The surface in question lies on RAD9A, a subunit of the 9-1-1 DNA damage checkpoint clamp. It is mostly beta strand, bordered by loops and short helical stretches. A glutamine-rich strand runs through it, with a proline and a leucine, an acidic loop and an N-terminal lysine nearby.

Target sequence: MKCLVTGGNVKVLGKAVHSLSRIGDELYLEPLEDGLSLRTVNSSRSAYACFLFAPLFFQQYQAATPGQDLLRCKILMKSFLSVFRSLAMLEKTVEKCCISLNGRSSRLVVQLHCKFGL

The binder is an antibody Fv, starting from: VH: EVQLVESGGGLVKPGGSLRLSCAASGFKFVHHAMHWVRQTPEKRLEWVATIYLNGNDKYFPDSVKGRFTISRDNAKNSLYLQMNSLRAEDTAVYYCARGNMGPEPDETDYLDVWGQGTTVTVSS VL: DIVMTQTPLSLSVTPGQPASISCKSSQRLVDSKGGSYLNWYLQKPGQSPQLLIYYFKKRFSGVPDRFSGSGSGTDFTLKISRVEAEDVGVYYCMQNLQYPWTFGGGTKVEIK

The structures and outcomes below all come from computation, and none has been measured. Numbering runs sequentially along each chain, without an antibody scheme. Each step mutates the working design, meaning the best one so far, and is compared with it.

Step 1, regarding heavy-chain D57Y, G102D and P105Q: this variant is predicted to bind more loosely. The mutations replace an acid with an aromatic ring in CDR-H2 and remove a glycine and a proline from CDR-H3. Neither the starting design nor the variant settles into a reliable pose, so there are no contacts to explain the drop. The starting design stays.

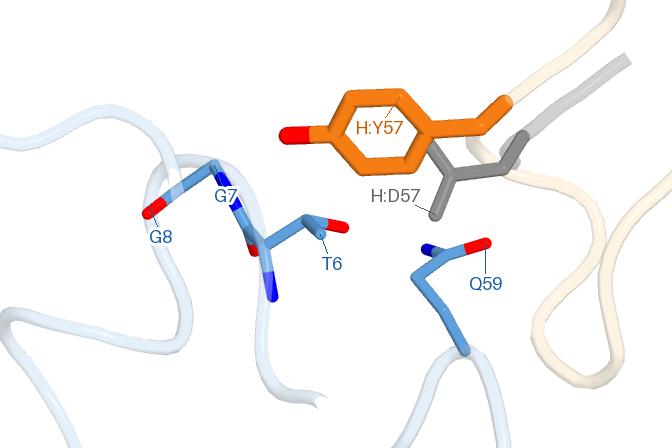
Heavy-chain D57Y near target T6, G7, G8 and Q59, with the old side chain gray, the new one orange and the target residues blue. These views use one predicted model apiece and draw its polar contacts as dashes; a bond that most other predictions lack is treated as absent in the text.

In step 2, the heavy-chain Y52H and N54L variant shows poorer predicted binding. Within CDR-H2, one ring becomes smaller and an amide becomes a hydrocarbon. The placement on the target is again too uncertain to offer a reason, and both mutations are dropped.

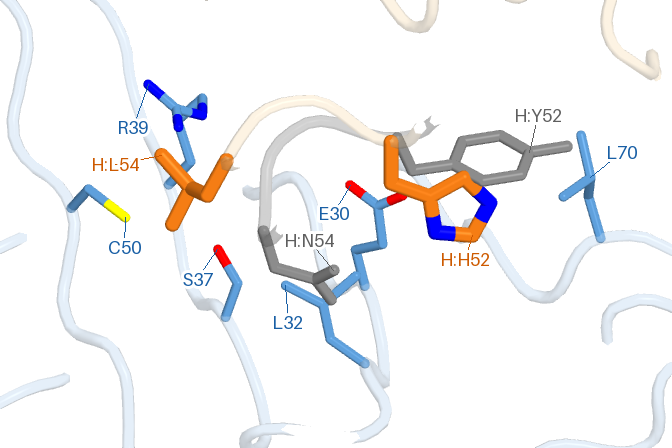
Heavy-chain Y52H and N54L near target E30, L32, S37 and R39, with the old binder laid onto the new pose.

Step 3 makes heavy-chain L53T and G99L, which in silico should raise affinity. The Fv now takes up a credible pose. In CDR-H2, heavy-chain T53 rests against target P55 and forms a backbone-to-backbone hydrogen bond with target Q59. In CDR-H3, heavy-chain L99 just grazes target Q60. A shorter side chain at 53 may let the two backbones approach, though the mutations are not tested separately. Both enter the working design.

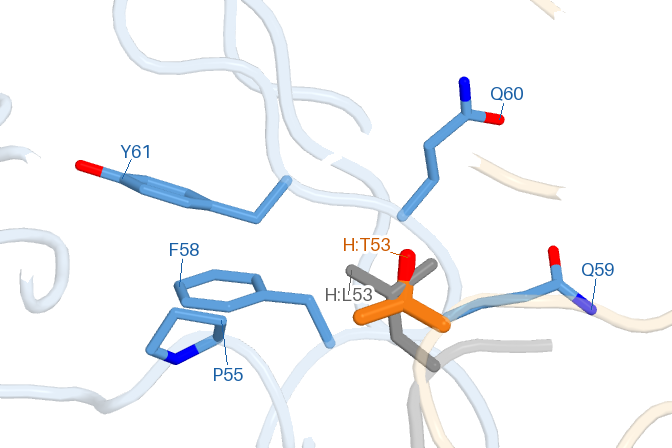
Heavy-chain L53T with target P55, F58, Q59, Q60 and Y61.

At step 4, heavy-chain Y52H, G102E and P103S are expected to weaken the complex greatly. Beforehand, heavy-chain Y52 lies against target Q59, the heavy-chain G102 backbone hydrogen-bonds to target K2, and heavy-chain P103 brushes target T65, Q68 and N102. Afterwards no dependable pose remains. Glycine permits unusual backbone angles and proline restricts them, so replacing both could reshape CDR-H3, but losing the tyrosine may matter too. None is kept.

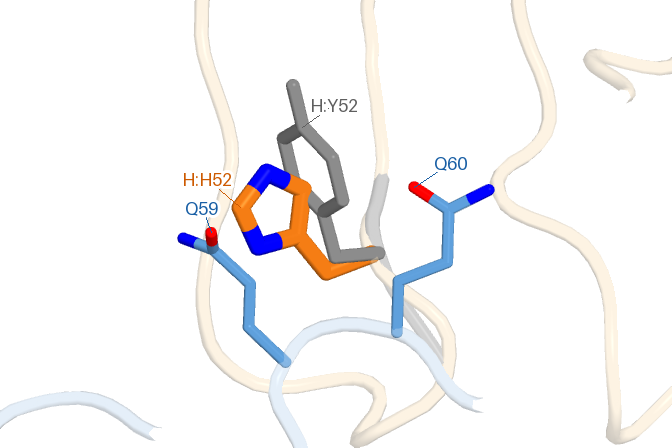
Heavy-chain Y52H beside target Q59 and Q60, with the variant laid onto the earlier pose.

Step 5 is heavy-chain M101D; computed affinity falls sharply relative to the working design. This CDR-H3 methionine nestles among target K2, Q60 and Q62, and its backbone hydrogen-bonds to that Q62. With aspartate, the Fv can no longer be placed reliably. You might expect an acid to suit the nearby lysine, but the site seems to favor a long nonpolar side chain that can lie along the methylene groups of lysine and glutamine. Methionine stays.

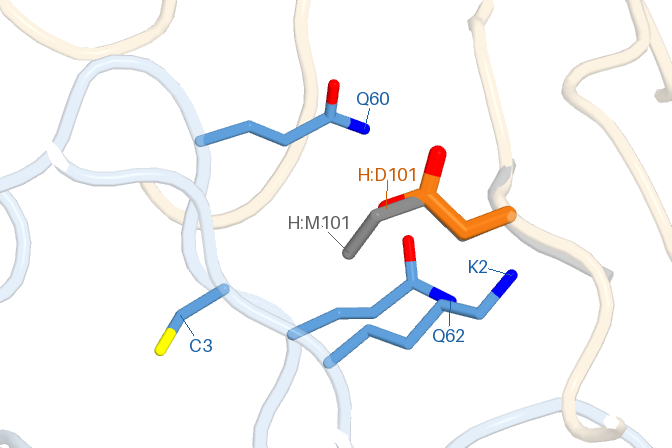
Heavy-chain M101D among target K2, C3, Q60 and Q62, with the variant laid onto the earlier pose.

Step 6, regarding heavy-chain P103N: it is predicted to bind about as well as the working design. The proline's glancing contacts with target T65, Q68 and N102 give way to firmer asparagine contact with target T65, while heavy-chain Y52 gains contact with target Q60. This CDR-H3 position apparently does not require proline. With no net benefit, the mutation is left out.

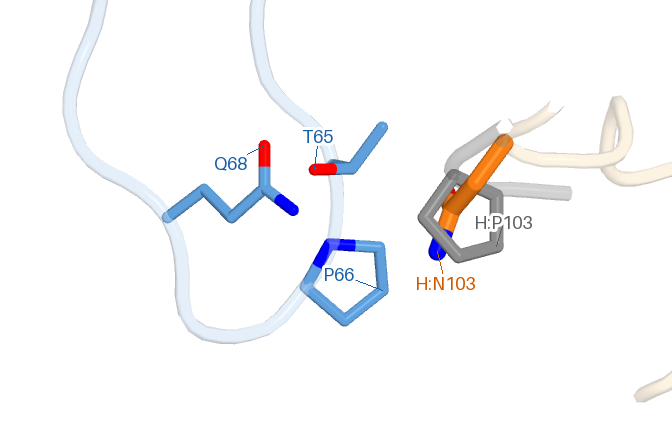
Heavy-chain P103N with target T65, P66 and Q68.

In step 7, the heavy-chain A33G, Y52F and L99V variant shows essentially unchanged predicted binding. Heavy-chain positions 33 (CDR-H1) and 99 lose their light touch on target Q60. Heavy-chain F52 covers both target Q59 and Q60, where the tyrosine covers only the first, and heavy-chain D109 gains a hydrogen bond to target Q60. The tyrosine hydroxyl looks dispensable, although gains and losses could be cancelling. The working design is unchanged.

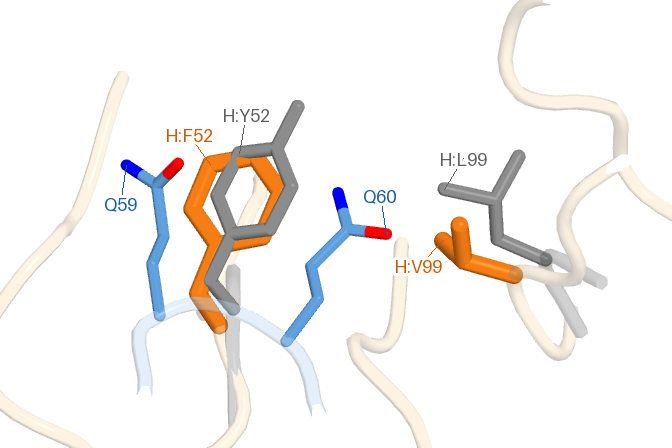
Heavy-chain Y52F and L99V with target Q59 and Q60.

At step 8, heavy-chain H31K is expected to weaken the complex severely. This CDR-H1 histidine hydrogen-bonds to the backbone of target E33 and fits against target E33, P55 and Y61. The lysine variant has no convincing pose. A positive charge near a glutamate sounds attractive, but a flexible chain probably cannot replace a flat ring that supplies both packing and a directed hydrogen bond. Histidine is retained.

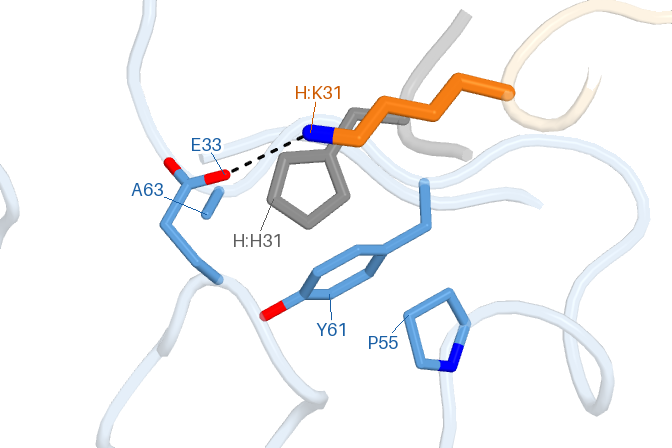
Heavy-chain H31K with target E33, P55, Y61 and A63.

Step 9 is heavy-chain N54Y with M101E; modelled affinity is far below that of the working design. Heavy-chain N54 only skims target L56, F58 and Q59, whereas heavy-chain M101 sits firmly on target K2, Q60 and Q62. After mutation the pose is unresolved. The result agrees with step 5 in suggesting that an acid is unwelcome at 101, though the bulky tyrosine could contribute. Both are discarded.

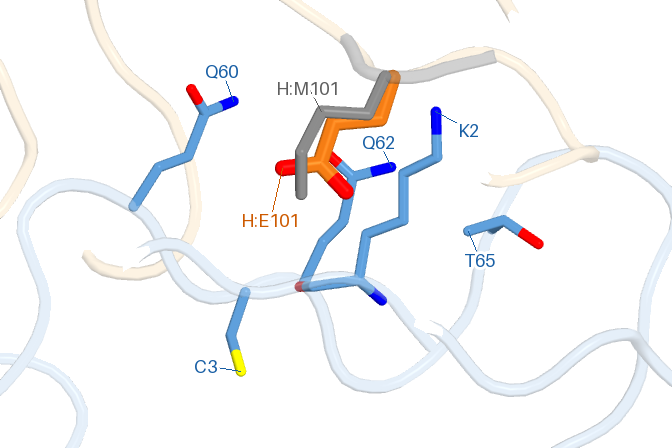
Heavy-chain M101E near target K2, Q60, Q62 and T65, with the variant laid onto the earlier pose.

Step 10, regarding heavy-chain T53A and N100L: predicted binding is much like the working design's. The alanine keeps the backbone bond to target Q59 but loses contact with target P55. At 100, in CDR-H3, a hydrogen bond to target Q62 is traded for faint contacts with target Q60, Q62 and P66. New hydrogen bonds, from heavy-chain H31 to target Y61 and from heavy-chain H32 and A33 to target Q60, may compensate. Neither mutation is carried forward.

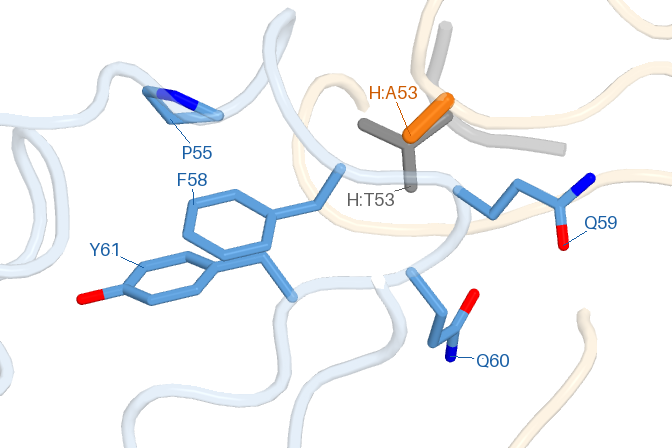
Heavy-chain T53A with target P55, F58, Q59, Q60 and Y61.

In step 11, the heavy-chain H31A, D57T and E107Y variant shows much poorer predicted binding. All three original residues make hydrogen bonds: the histidine to the target E33 backbone, the aspartate to target Q59, and the glutamate through its own backbone to target K2. No trustworthy pose survives. Given step 8, loss of the histidine ring is a reasonable suspect, but its share cannot be separated here. The set is rejected.

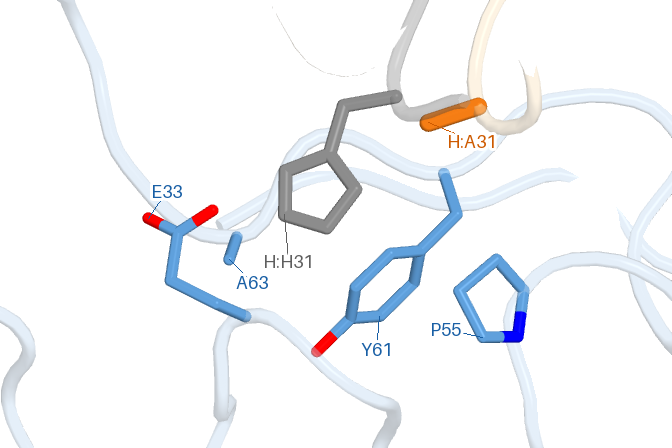
Heavy-chain H31A with target E33, P55, Y61 and A63.

Step 12 makes heavy-chain N56R, which is computed to raise affinity. The CDR-H2 asparagine has no steady contact, while arginine reaches just far enough to brush target N9 and L56. Its length may help, but such light contacts do not fully explain the gain. The mutation joins the working design.

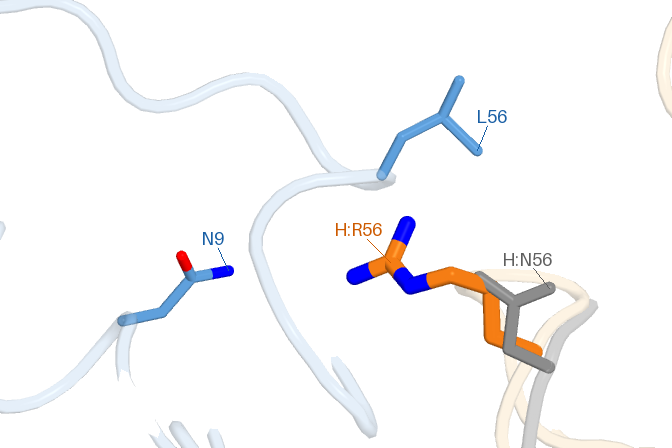
Heavy-chain N56R with target N9 and L56.

At step 13, heavy-chain V30R and T53V with light-chain G35E are expected to strengthen the complex. In CDR-H1, heavy-chain V30 leans on target P55; the arginine instead forms a salt bridge with target D34 and a hydrogen bond to the target E33 backbone, a natural match for an acidic loop. Heavy-chain V53, shaped like threonine but nonpolar, keeps the backbone bond and extends its packing from target P55 to Q59 and Q60.

Heavy-chain D109 also gains a hydrogen bond to target Q60. Light-chain position 35, in CDR-L1, has no steady contact before or after. The contacts point to the heavy-chain mutations without isolating either, and all three are carried forward.

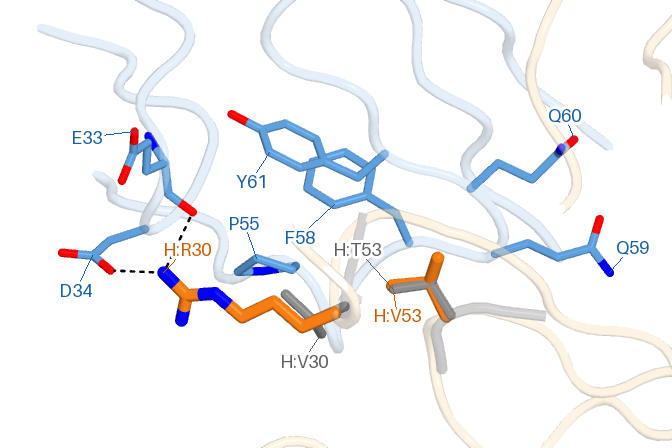
Heavy-chain V30R and T53V with target E33, D34, P55, Q59 and Q60.

Step 14 is heavy-chain K28T with G55M; predicted affinity increases over the working design. In CDR-H1, the lysine's salt bridge and packing with target E33 shrink to a slight touch from threonine. In CDR-H2, methionine settles against target L56, where glycine has no steady contact, and heavy-chain N54 now packs against target F58. The added nonpolar contact plausibly outweighs the lost ion pair, since exposed salt bridges often contribute little. Both mutations are kept, with their individual effects unknown.

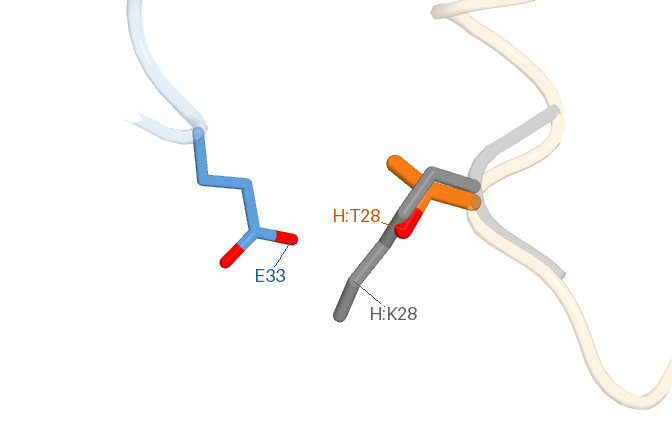
Heavy-chain K28T beside target E33.

Step 15, regarding heavy-chain V53L, P105S and E107N: this variant is predicted to bind more loosely. The leucine keeps valine's contacts and adds target Y61, but heavy-chain H31 loses its own contact with that tyrosine. In CDR-H3, position 105 lets go of target S100 and V109, position 107 loses its backbone bond to target K2, and heavy-chain N100 and M101 lose their hydrogen bonds to target Q62. New bonds from heavy-chain D57, P103 and E104 to target T6, K2 and M1, respectively, apparently fall short of compensating. Crowding at 53 or a shifted CDR-H3 could be responsible, and none of the three is kept.

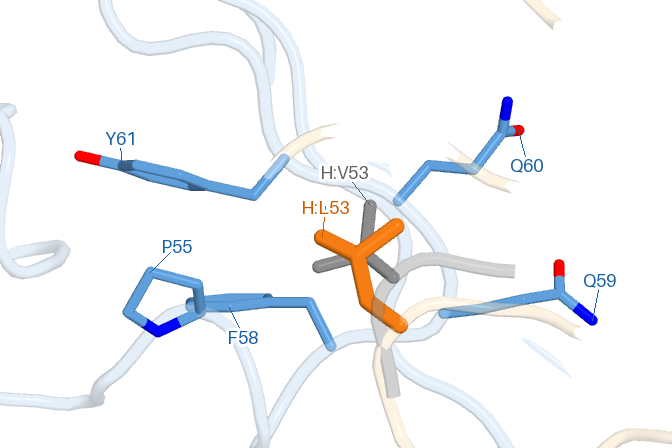
Heavy-chain V53L with target P55, F58, Q59, Q60 and Y61.

The best design overall is the one from step 14, carrying heavy-chain K28T, V30R, L53V, G55M, N56R and G99L plus light-chain G35E. Its predicted binding is far better than the starting design's, with moderate confidence in the modelled interface.

Final sequence: VH: EVQLVESGGGLVKPGGSLRLSCAASGFTFRHHAMHWVRQTPEKRLEWVATIYVNMRDKYFPDSVKGRFTISRDNAKNSLYLQMNSLRAEDTAVYYCARLNMGPEPDETDYLDVWGQGTTVTVSS VL: DIVMTQTPLSLSVTPGQPASISCKSSQRLVDSKGESYLNWYLQKPGQSPQLLIYYFKKRFSGVPDRFSGSGSGTDFTLKISRVEAEDVGVYYCMQNLQYPWTFGGGTKVEIK

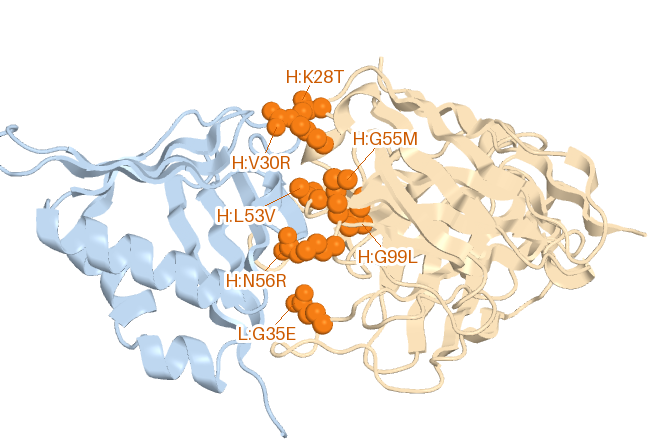
The whole final complex, with the target pale blue, the binder pale orange and side chains that differ from the start as orange spheres.

For this target, the predictions favor an interface carried by the three heavy-chain CDRs. In CDR-H1, they favor histidine at 31 against target E33, P55 and Y61, and probably arginine at 30 for target D34. In CDR-H2, they favor an aromatic ring at 52 and a compact residue such as valine at 53, with the backbones of 53 and 54 bonded to target Q59 and F58. Heavy-chain M55 and R56 offer long side chains toward target L56, and heavy-chain D57 supplies a hydrogen bond to target Q59.

In CDR-H3, the clearest preference is for methionine over an acid at 101. Around it, the favored loop presents the backbones of heavy-chain G102, E104 and E107 to target K2, sets heavy-chain P105 on target S100 and V109, and bonds heavy-chain N100 and D109 to target Q62 and Q60. The predictions argue against lysine at heavy-chain 31 or an acid at 101, however tempting the neighboring charges look. More tentatively, they disfavor histidine at heavy-chain 52, leucine at 53, and replacing G102 or P105 in the heavy chain.